# Substitutions in an antibody against a PC4 domain protein

An aspartate flanked by two glycines marked one end of this binding site, in a loop offering both a negative charge and accessible backbone. Nearby strands presented hydrophobic and charged side chains. The target was an alphaproteobacterial protein containing a transcriptional coactivator p15 (PC4) C-terminal domain.

Target sequence: MSNSIPIAVVEKNRTEEVRISLDVMHGRRLFNTRVYYEVGDGTKRPGKAGLALRLECLESFAEAVTSALMTARAKGYLK

Starting antibody Fv: VH: EVQLVESGGGLVKPGGSLKLSCTASGFTFSDYRFSWVRQTPEKRLEWVAFISFDGKKTYYPDTVKGRFTISRDNAENTLYLQMSSLKSEDTAIYYCARNKKSSFGYWGLGTTLTVSS VL: DIQMTQSPSSLSASLGGRVTITCKASQDIGSDLAWYQHKPGKGPRLLIHYGRLIKPGIPSRFSGSGSGRDYSFSISNLEPEDVATYYCLQTHNRRSFGAGTKLELK

Predicted starting complex, target first:
């Protein structure tokens, strides 16, 4: 089967994006986020910035990100 | 809504020149990169030019490098393709395409170039 | 350069049916793959990008899958408006399209 399952892409800025996927590394499925940057003819390549988590960490990470979103919304930081 | 309208196609003899235009509306032109993509009579699609937001970076495949020049005028919301030393294999429908991230999200209707003796 | 081998070159199917089109890349393209629909007199229409992510506004009966070198595109519950030519595009290194698949209804 595949080594990577693309999940979503979040625009970071005009030339960068964060790609979210479920990848395989060393025989294990990981939650992966990776910044891709523009090169050449607008083609994007993976950069050094990113985060890979074992799947057992994913639920806790999602809860943490959700809490950050809720706090940002409550404080009026989101427009 | 988003519109891309190509113009300037026609019949040209081998060795000739022609300049295509693509007029954009319905979005902020300077926020996007653009490409020209052509469809050959055999119905193949070929990328032929890329241009960055400010026009300072351009890229071409080897098949057209040195003969084609992509440019843009952000004040006029217009993309151009200057073609010279035209060959019969350049016969195609030419589309301008707005680059959305890694893919072409919006395309024009195309303009036809025929290179024939 | 990355070559894209698209199969089949043409196919014919019944309304309400399901079809599958494949593209094989000459090297791993990391899911940098898109699927386009092209009808005569119109510009190509982006359906799927990043291998499997459906563009907003595209019906869910269009789907994509695959990774590495091997990618598939499917249309379920075929409708008359689906008559078109379909292309894959790799954007991993420069840009190259598959040769296209012409879909007709029986």
């Amino acid at each position: 089967m595949s080594n990577s399952i693309p999940i979503a892409v979040v625009e970071k800025n005009r030339t960068e994006e964060v790609r979210i996927s479920l990848d395989v590394m060393h025989g294990r499925r990981l939650f992966n986020t990776r910044v891709y940057y523009e090169v050449g003819d607008g083609t994007k390549r993976p950069g050094k910035a990113g985060l890979a988590l074992r799947l057992e960490c994913l639920e806790s990470f999602a809860e943490a990100v959700t809490s950050a979103l809720m706090t940002a919304r409550a404080k009026g930081y989101l427009k | 809504e988003v519109q891309l309208v190509e113009s300037g196609g026609g019949l040209v003899k081998p060795g000739g020149s022609l300049k295509l235009s693509c007029t954009a509306s319905g979005f902020t032109f300077s926020d996007y990169r653009f490409s020209w993509v052509r469809q050959t009579p055999e119905k193949r699609l070929e990328w032929v030019a890329f241009i960055s937001f400010d026009g300072k970076k351009t890229y071409y495949p080897d098949t057209v490098k040195g003969r084609f020049t992509i440019s843009r005028d952000n004040a006029e919301n217009t993309l151009y393709l200057q073609m010279s030393s035209l060959k019969s294999e350049d016969t195609a429908i030419y589309y301008c395409a707005r680059n959305k991230k890694s893919s072409f999200g919006y395309w024009g209707l195309g303009t036809t170039l025929t290179v024939s003796s | 350069d990355i070559q894209m081998t698209q199969s089949p070159s043409s196919l014919s199917a019944s309304l309400g049916g399901r079809v599958t089109i494949t593209c094989k890349a000459s090297q791993d393209i990391g899911s940098d793959l898109a699927w386009y629909q092209h009808k005569p007199g119109k510009g190509p229409r982006l359906l799927i990008h990043y291998g499997r992510l459906i563009k907003p506004g595209i019906p869910s009966r269009f789907s994509g899958s695959g990774s590495g070198r091997d990618y598939s595109f499917s249309i379920s519950n075929l409708e008359p408006e689906d008559v078109a030519t379909y292309y894959c595009l790799q954007t991993h290194n420069r840009r190259s399209f598959g040769a296209g698949t012409k879909l007709e209804l029986k």

Residues were numbered sequentially along each chain. Every structure, and every gain, loss or neutral effect, was a computational estimate rather than a measurement.

Initially, that aspartate, target D41, met heavy-chain F50 and Y59 and light-chain R95. CDR-L2 lay across target I5 to V9, light-chain D32 paired with target R19, and CDR-H1 reached target R14 and E38. Each step was compared with the baseline, the best design up to that point.

## Step 1: heavy-chain F50Y / light-chain N93H

Heavy-chain F50Y with light-chain N93H was predicted to be neutral, and the baseline stayed. In CDR-H2, tyrosine gave up phenylalanine's packing against target D41 and G42. In CDR-L3, histidine replaced a faint contact with target R45 by a hydrogen bond to T43. Gains and losses may have cancelled.

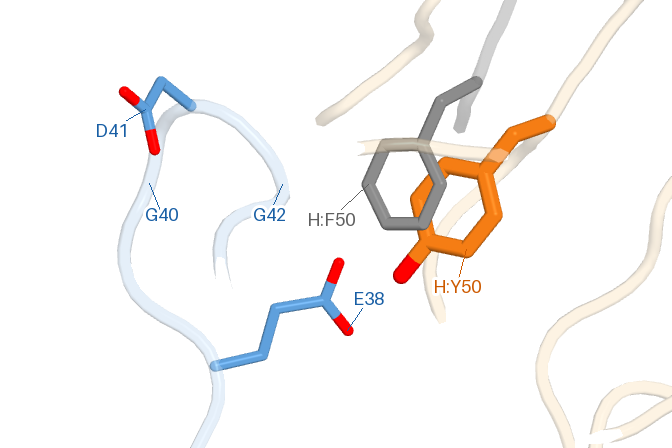
Heavy-chain F50Y beside target E38, D41 and G42, with the old side chain gray, the new one orange and target residues blue. Here and below, any dashes link polar atoms that lie close in one sampled model; the text goes by what most predictions agree on, which may be fewer bonds.

## Step 2: light-chain S31T/Y50V

Light-chain S31T/Y50V ranked worse and was dropped. The CDR-L2 tyrosine had rested on target V9 and R19 while hydrogen bonding to E17. Valine, short and without a hydroxyl, kept only R19 of these. Both new residues packed against target P6, apparently too little compensation.

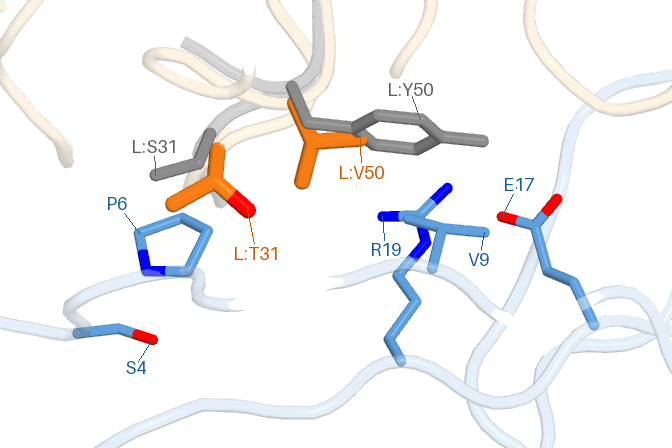
Light-chain S31T/Y50V with target P6, V9, E17 and R19.

## Step 3: light-chain R52I/H92Q

Light-chain R52I/H92Q was predicted to destabilize the complex greatly and was discarded. In CDR-L2, isoleucine still touched target P6 but lost arginine's hydrogen bond to that backbone and its packing against I5. Glutamine preserved the backbone bond to target R45, making the arginine the likelier loss.

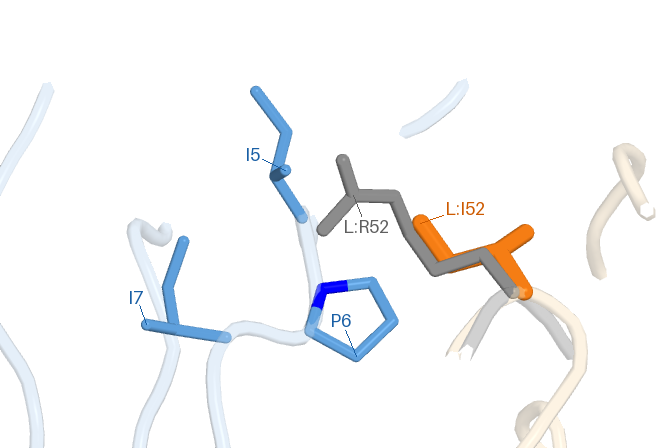
Light-chain R52I with target I5, P6 and I7.

## Step 4: heavy-chain F50L/Y59H

The heavy-chain F50L/Y59H variant was expected to be a weaker binder and was not kept. Leucine retained target D41 but lost G42, while histidine kept tyrosine's packing and added a bond to the target G40 backbone. A flat ring at position 50 may cover this glycine-rich loop better than a branched side chain.

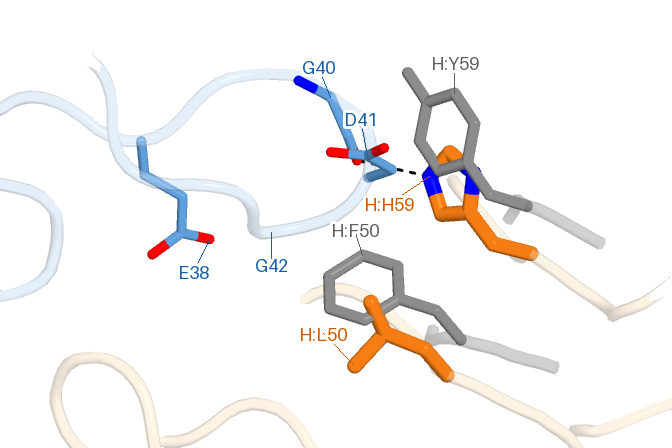
Heavy-chain F50L/Y59H with target G40, D41 and G42.

## Step 5: light-chain H92Y/R94G

Light-chain H92Y/R94G was predicted to stabilize the complex and became the baseline. The CDR-L3 arginine had only grazed target D41 and T43, whereas glycine hydrogen bonded to D41 through its own backbone. Position 92 kept its backbone bond to target R45. Heavy-chain S102 gained a bond to the target G42 backbone, although light-chain R95 lost its salt bridge with target D41. Glycine's flexibility may have helped the loops settle together.

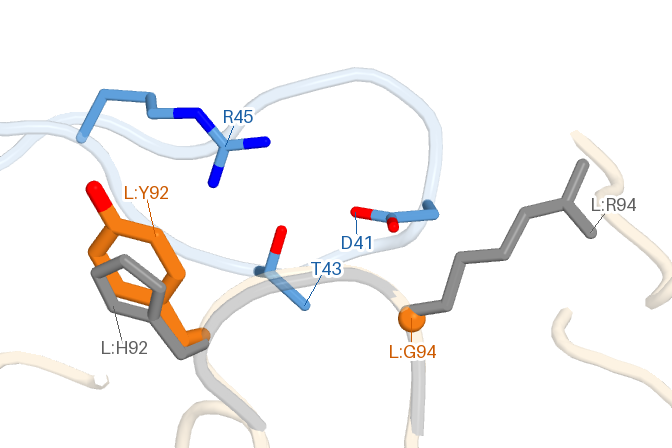
Light-chain H92Y/R94G with target D41, T43 and R45.

## Step 6: light-chain D32A/G94L

With light-chain D32A/G94L, the antibody was predicted to bind much more weakly, so the baseline held. Alanine erased the CDR-L1 salt bridge to target R19, and heavy-chain K101 and light-chain Y50 lost their polar contacts with target E17. Leucine kept the backbone bond to target D41 and added packing there. The disrupted charge network plausibly outweighed that gain.

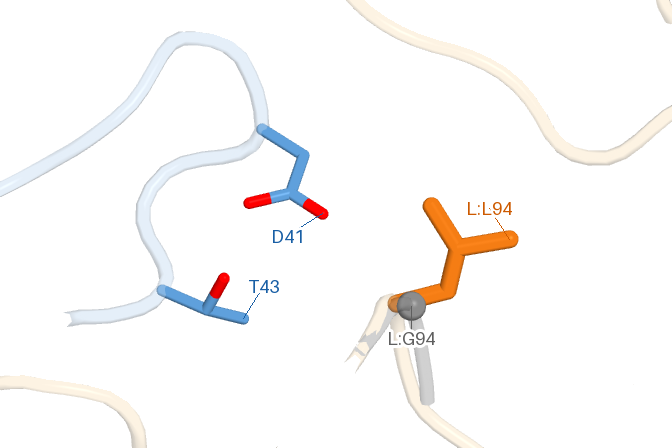
Light-chain G94L with target D41 and T43.

## Step 7: light-chain R52E/R95K

Light-chain R52E/R95K was predicted to be deleterious and was set aside. Glutamate lost contact with target I5 and could not donate arginine's hydrogen bond to the P6 backbone. Lysine kept the bond to the target D41 backbone and added a salt bridge, but light-chain G94 lost its own bond to that aspartate. The new charge pair seemingly could not offset these losses.

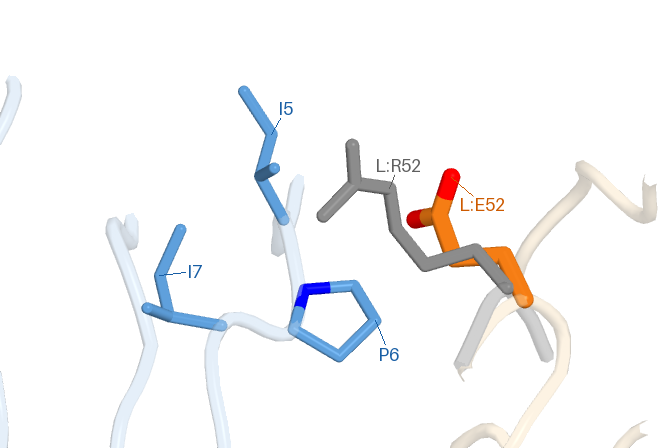
Light-chain R52E with target I5, P6 and I7.

## Step 8: heavy-chain S102G / light-chain Y92H

Heavy-chain S102G with light-chain Y92H ranked about level with the baseline and was not adopted. Glycine removed the CDR-H3 serine's bond to target G42. Histidine lost the backbone bond to target R45 and merely brushed T43. Neither bond therefore appeared essential.

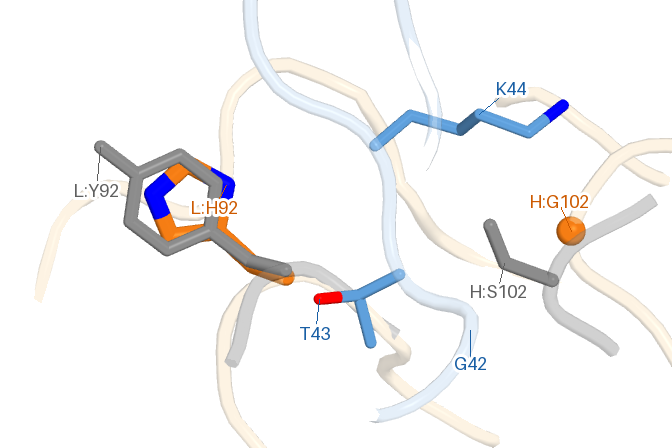
Heavy-chain S102G and light-chain Y92H with target G42, T43 and K44.

## Step 9: heavy-chain K101H / light-chain T91V

Heavy-chain K101H with light-chain T91V was predicted to bind more tightly, and both substitutions were carried forward. In CDR-H3, lysine's salt bridge to target E17 became a histidine hydrogen bond, joined by packing against target V9. A polar ring may suit this border between hydrophobic and charged surface. Valine, like threonine, only skimmed target T43, though an indirect contribution remained possible.

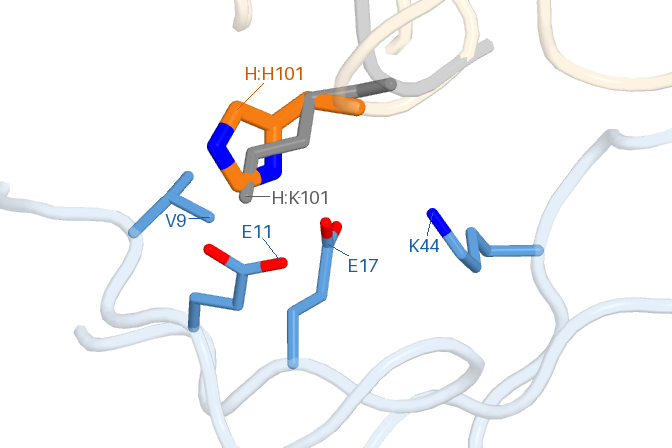
Heavy-chain K101H with target V9, E11, E17 and K44.

## Step 10: light-chain D32S/L53Y

Light-chain D32S/L53Y ranked far worse and was rejected. Serine reduced the salt bridge with target R19 to a hydrogen bond, while tyrosine shifted leucine's packing from target I7 and A8 to A8 and V9. Together with step 6, this suggested that polarity alone could not replace the negative charge at light-chain position 32.

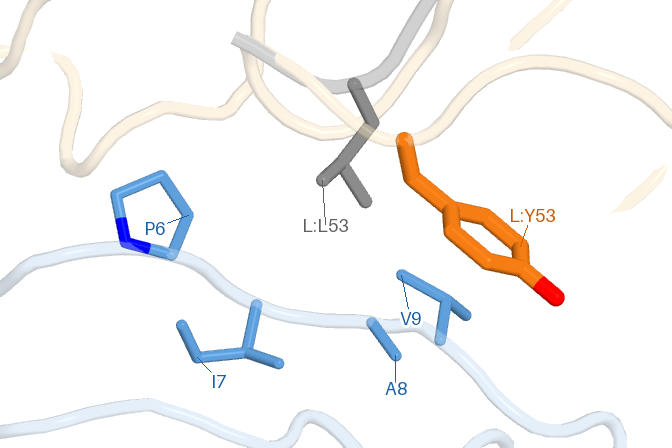
Light-chain L53Y with target I7, A8 and V9.

## Step 11: light-chain G51T/N93R

Light-chain G51T/N93R was predicted to be beneficial and gave the new baseline. Threonine lightly touched target P6, where glycine had made no lasting contact. Arginine exchanged asparagine's hydrogen bond to target R45 for glancing contacts with D41, T43 and R45. Heavy-chain H101 also lost its bond to target E17. These contacts did not explain the improvement.

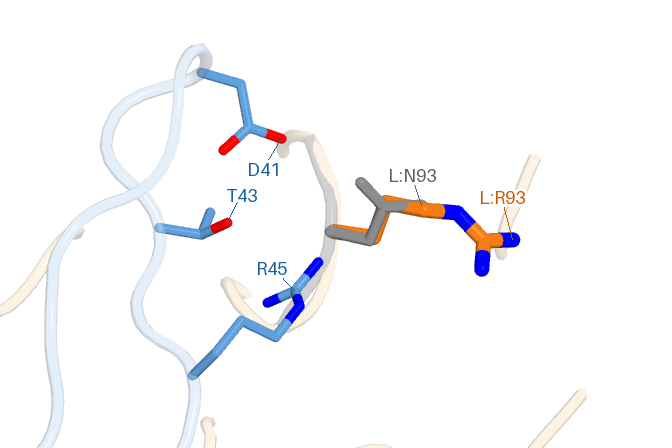
Light-chain N93R with target D41, T43 and R45.

## Step 12: heavy-chain F50N / light-chain G94Q

Combining heavy-chain F50N with light-chain G94Q was predicted to destabilize the complex, and neither was retained. Asparagine scarcely reached target D41 and G42, which phenylalanine had covered, while glutamine preserved the backbone bond to D41. Heavy-chain S30 and R33 lost their bonds to target R14, hinting that removing the ring had shifted the heavy chain.

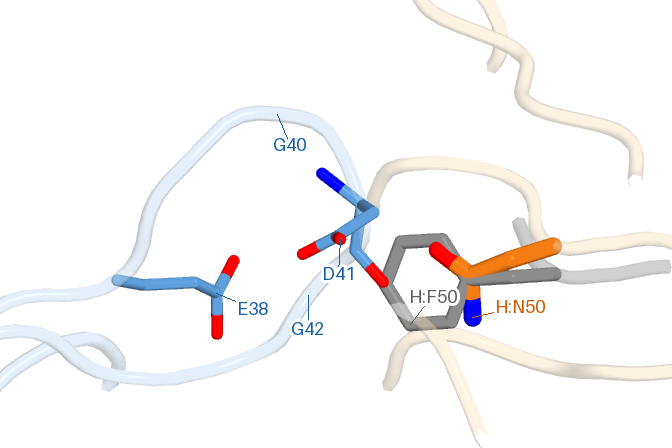
Heavy-chain F50N with target E38, D41 and G42.

## Step 13: heavy-chain F50Q / light-chain R95S

A much weaker binder was expected from heavy-chain F50Q with light-chain R95S, leaving the baseline in place. Glutamine also failed to reproduce the ring's packing, and the same bonds to target R14 disappeared. Serine additionally lost arginine's bond to the target D41 backbone, so both chains had probably loosened their hold on that loop.

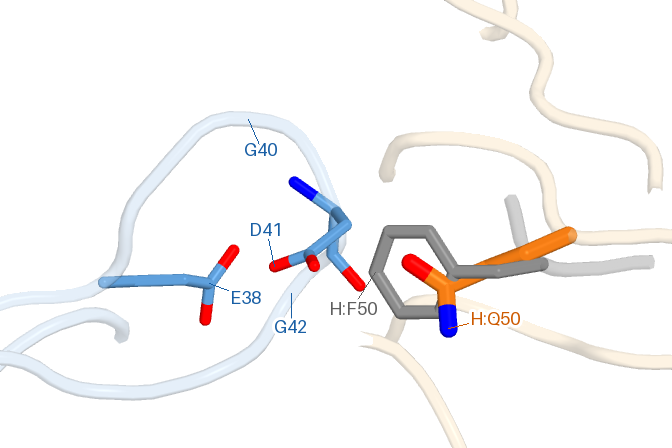
Heavy-chain F50Q with target E38, D41 and G42.

## Step 14: light-chain R52W/G94T

Light-chain R52W/G94T was predicted to be strongly deleterious and was dropped. Tryptophan kept the bond to the target P6 backbone but packed against I7 in place of I5. Threonine kept the backbone bond to target D41. Since both bonds survived, the cost may have come from losing arginine's reach or charge, or glycine's flexibility.

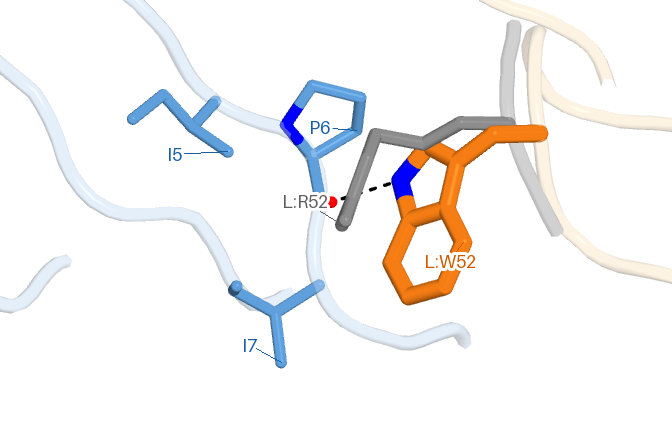
Light-chain R52W with target I5, P6 and I7.

## Step 15: light-chain G30D/L53M

Light-chain G30D/L53M ranked worse and was not carried forward. Where the CDR-L1 glycine had made little contact, aspartate formed a salt bridge with target R19 and a hydrogen bond to Y36. Methionine, however, traded target I7 for V9, and light-chain R52 lost target I5. The altered strand packing may have cost more than the polar contacts returned.

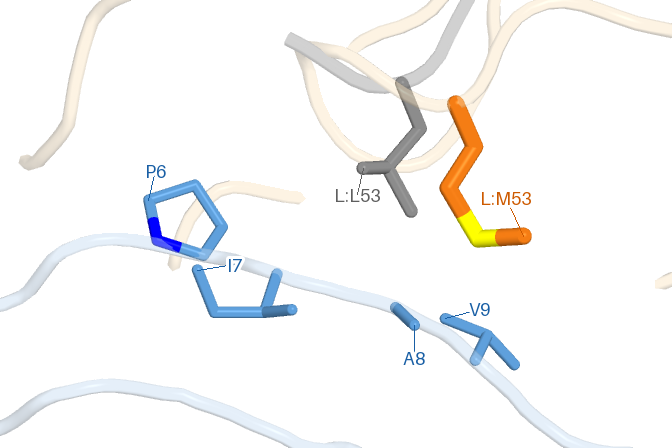
Light-chain L53M with target I7, A8 and V9.

## Step 16: heavy-chain F53Y / light-chain S31Y

Heavy-chain F53Y with light-chain S31Y was predicted to bind more weakly, and the baseline stood. The CDR-H2 tyrosine lay against target R14 as phenylalanine had. The CDR-L1 tyrosine turned serine's marginal contacts with target S4 and P6 into packing and bonded to the S4 backbone. The contacts offered no clear reason for the decline.

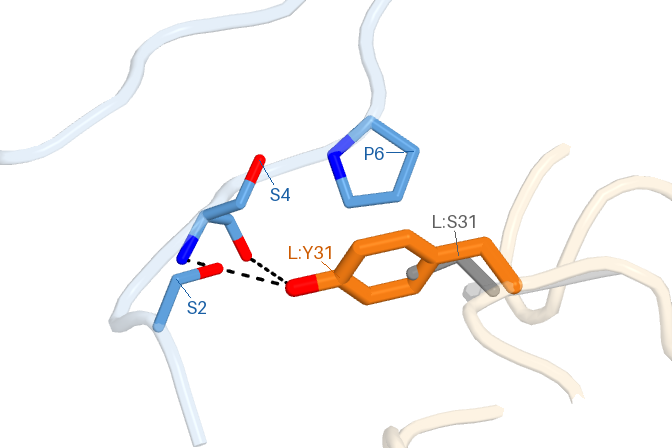
Light-chain S31Y with target S2, S4 and P6.

## The resulting design

The best design came from step 11: VH: EVQLVESGGGLVKPGGSLKLSCTASGFTFSDYRFSWVRQTPEKRLEWVAFISFDGKKTYYPDTVKGRFTISRDNAENTLYLQMSSLKSEDTAIYYCARNKHSSFGYWGLGTTLTVSS VL: DIQMTQSPSSLSASLGGRVTITCKASQDIGSDLAWYQHKPGKGPRLLIHYTRLIKPGIPSRFSGSGSGRDYSFSISNLEPEDVATYYCLQVYRGRSFGAGTKLELK

It carried heavy-chain K101H and light-chain G51T/T91V/H92Y/N93R/R94G. It ranked far better than the start, and its interface was predicted with confidence.

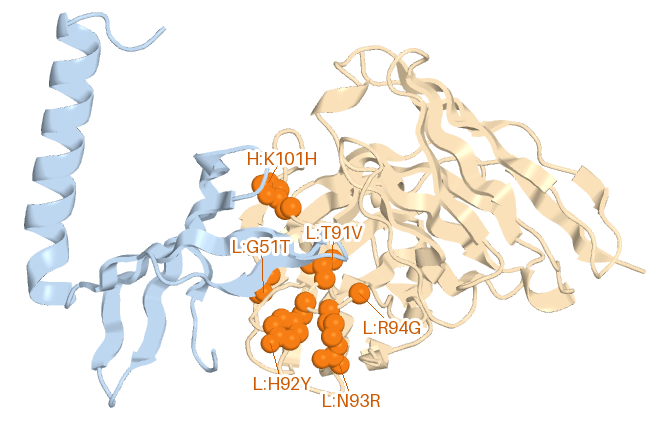
The whole final complex, with the target pale blue, the binder pale orange and side chains that differ from the start as orange spheres.

## What the predictions favored

Because substitutions came in pairs, each positional preference remained an inference.

Along the target's strands, the predictions favored light-chain D32 for its negative charge opposite target R19, and light-chain Y50 for its ring across target V9 and R19. They also favored the long, positive light-chain R52 at target I5 and P6, the aliphatic light-chain L53 at target I7 and A8, and heavy-chain H101 at target V9.

Around target D41, they favored an aromatic ring at heavy-chain position 50, glycine at light-chain 94, and arginine at light-chain 95 to bond with the target backbone. Heavy-chain S30 and R33, never varied, held target R14, and the arginine also paired with target E38.

The changes to avoid, by these predictions, were neutralizing light-chain D32, replacing light-chain R52 or L53, enlarging light-chain G94, and removing the ring at position 50 of either chain, even when new contacts appeared in exchange.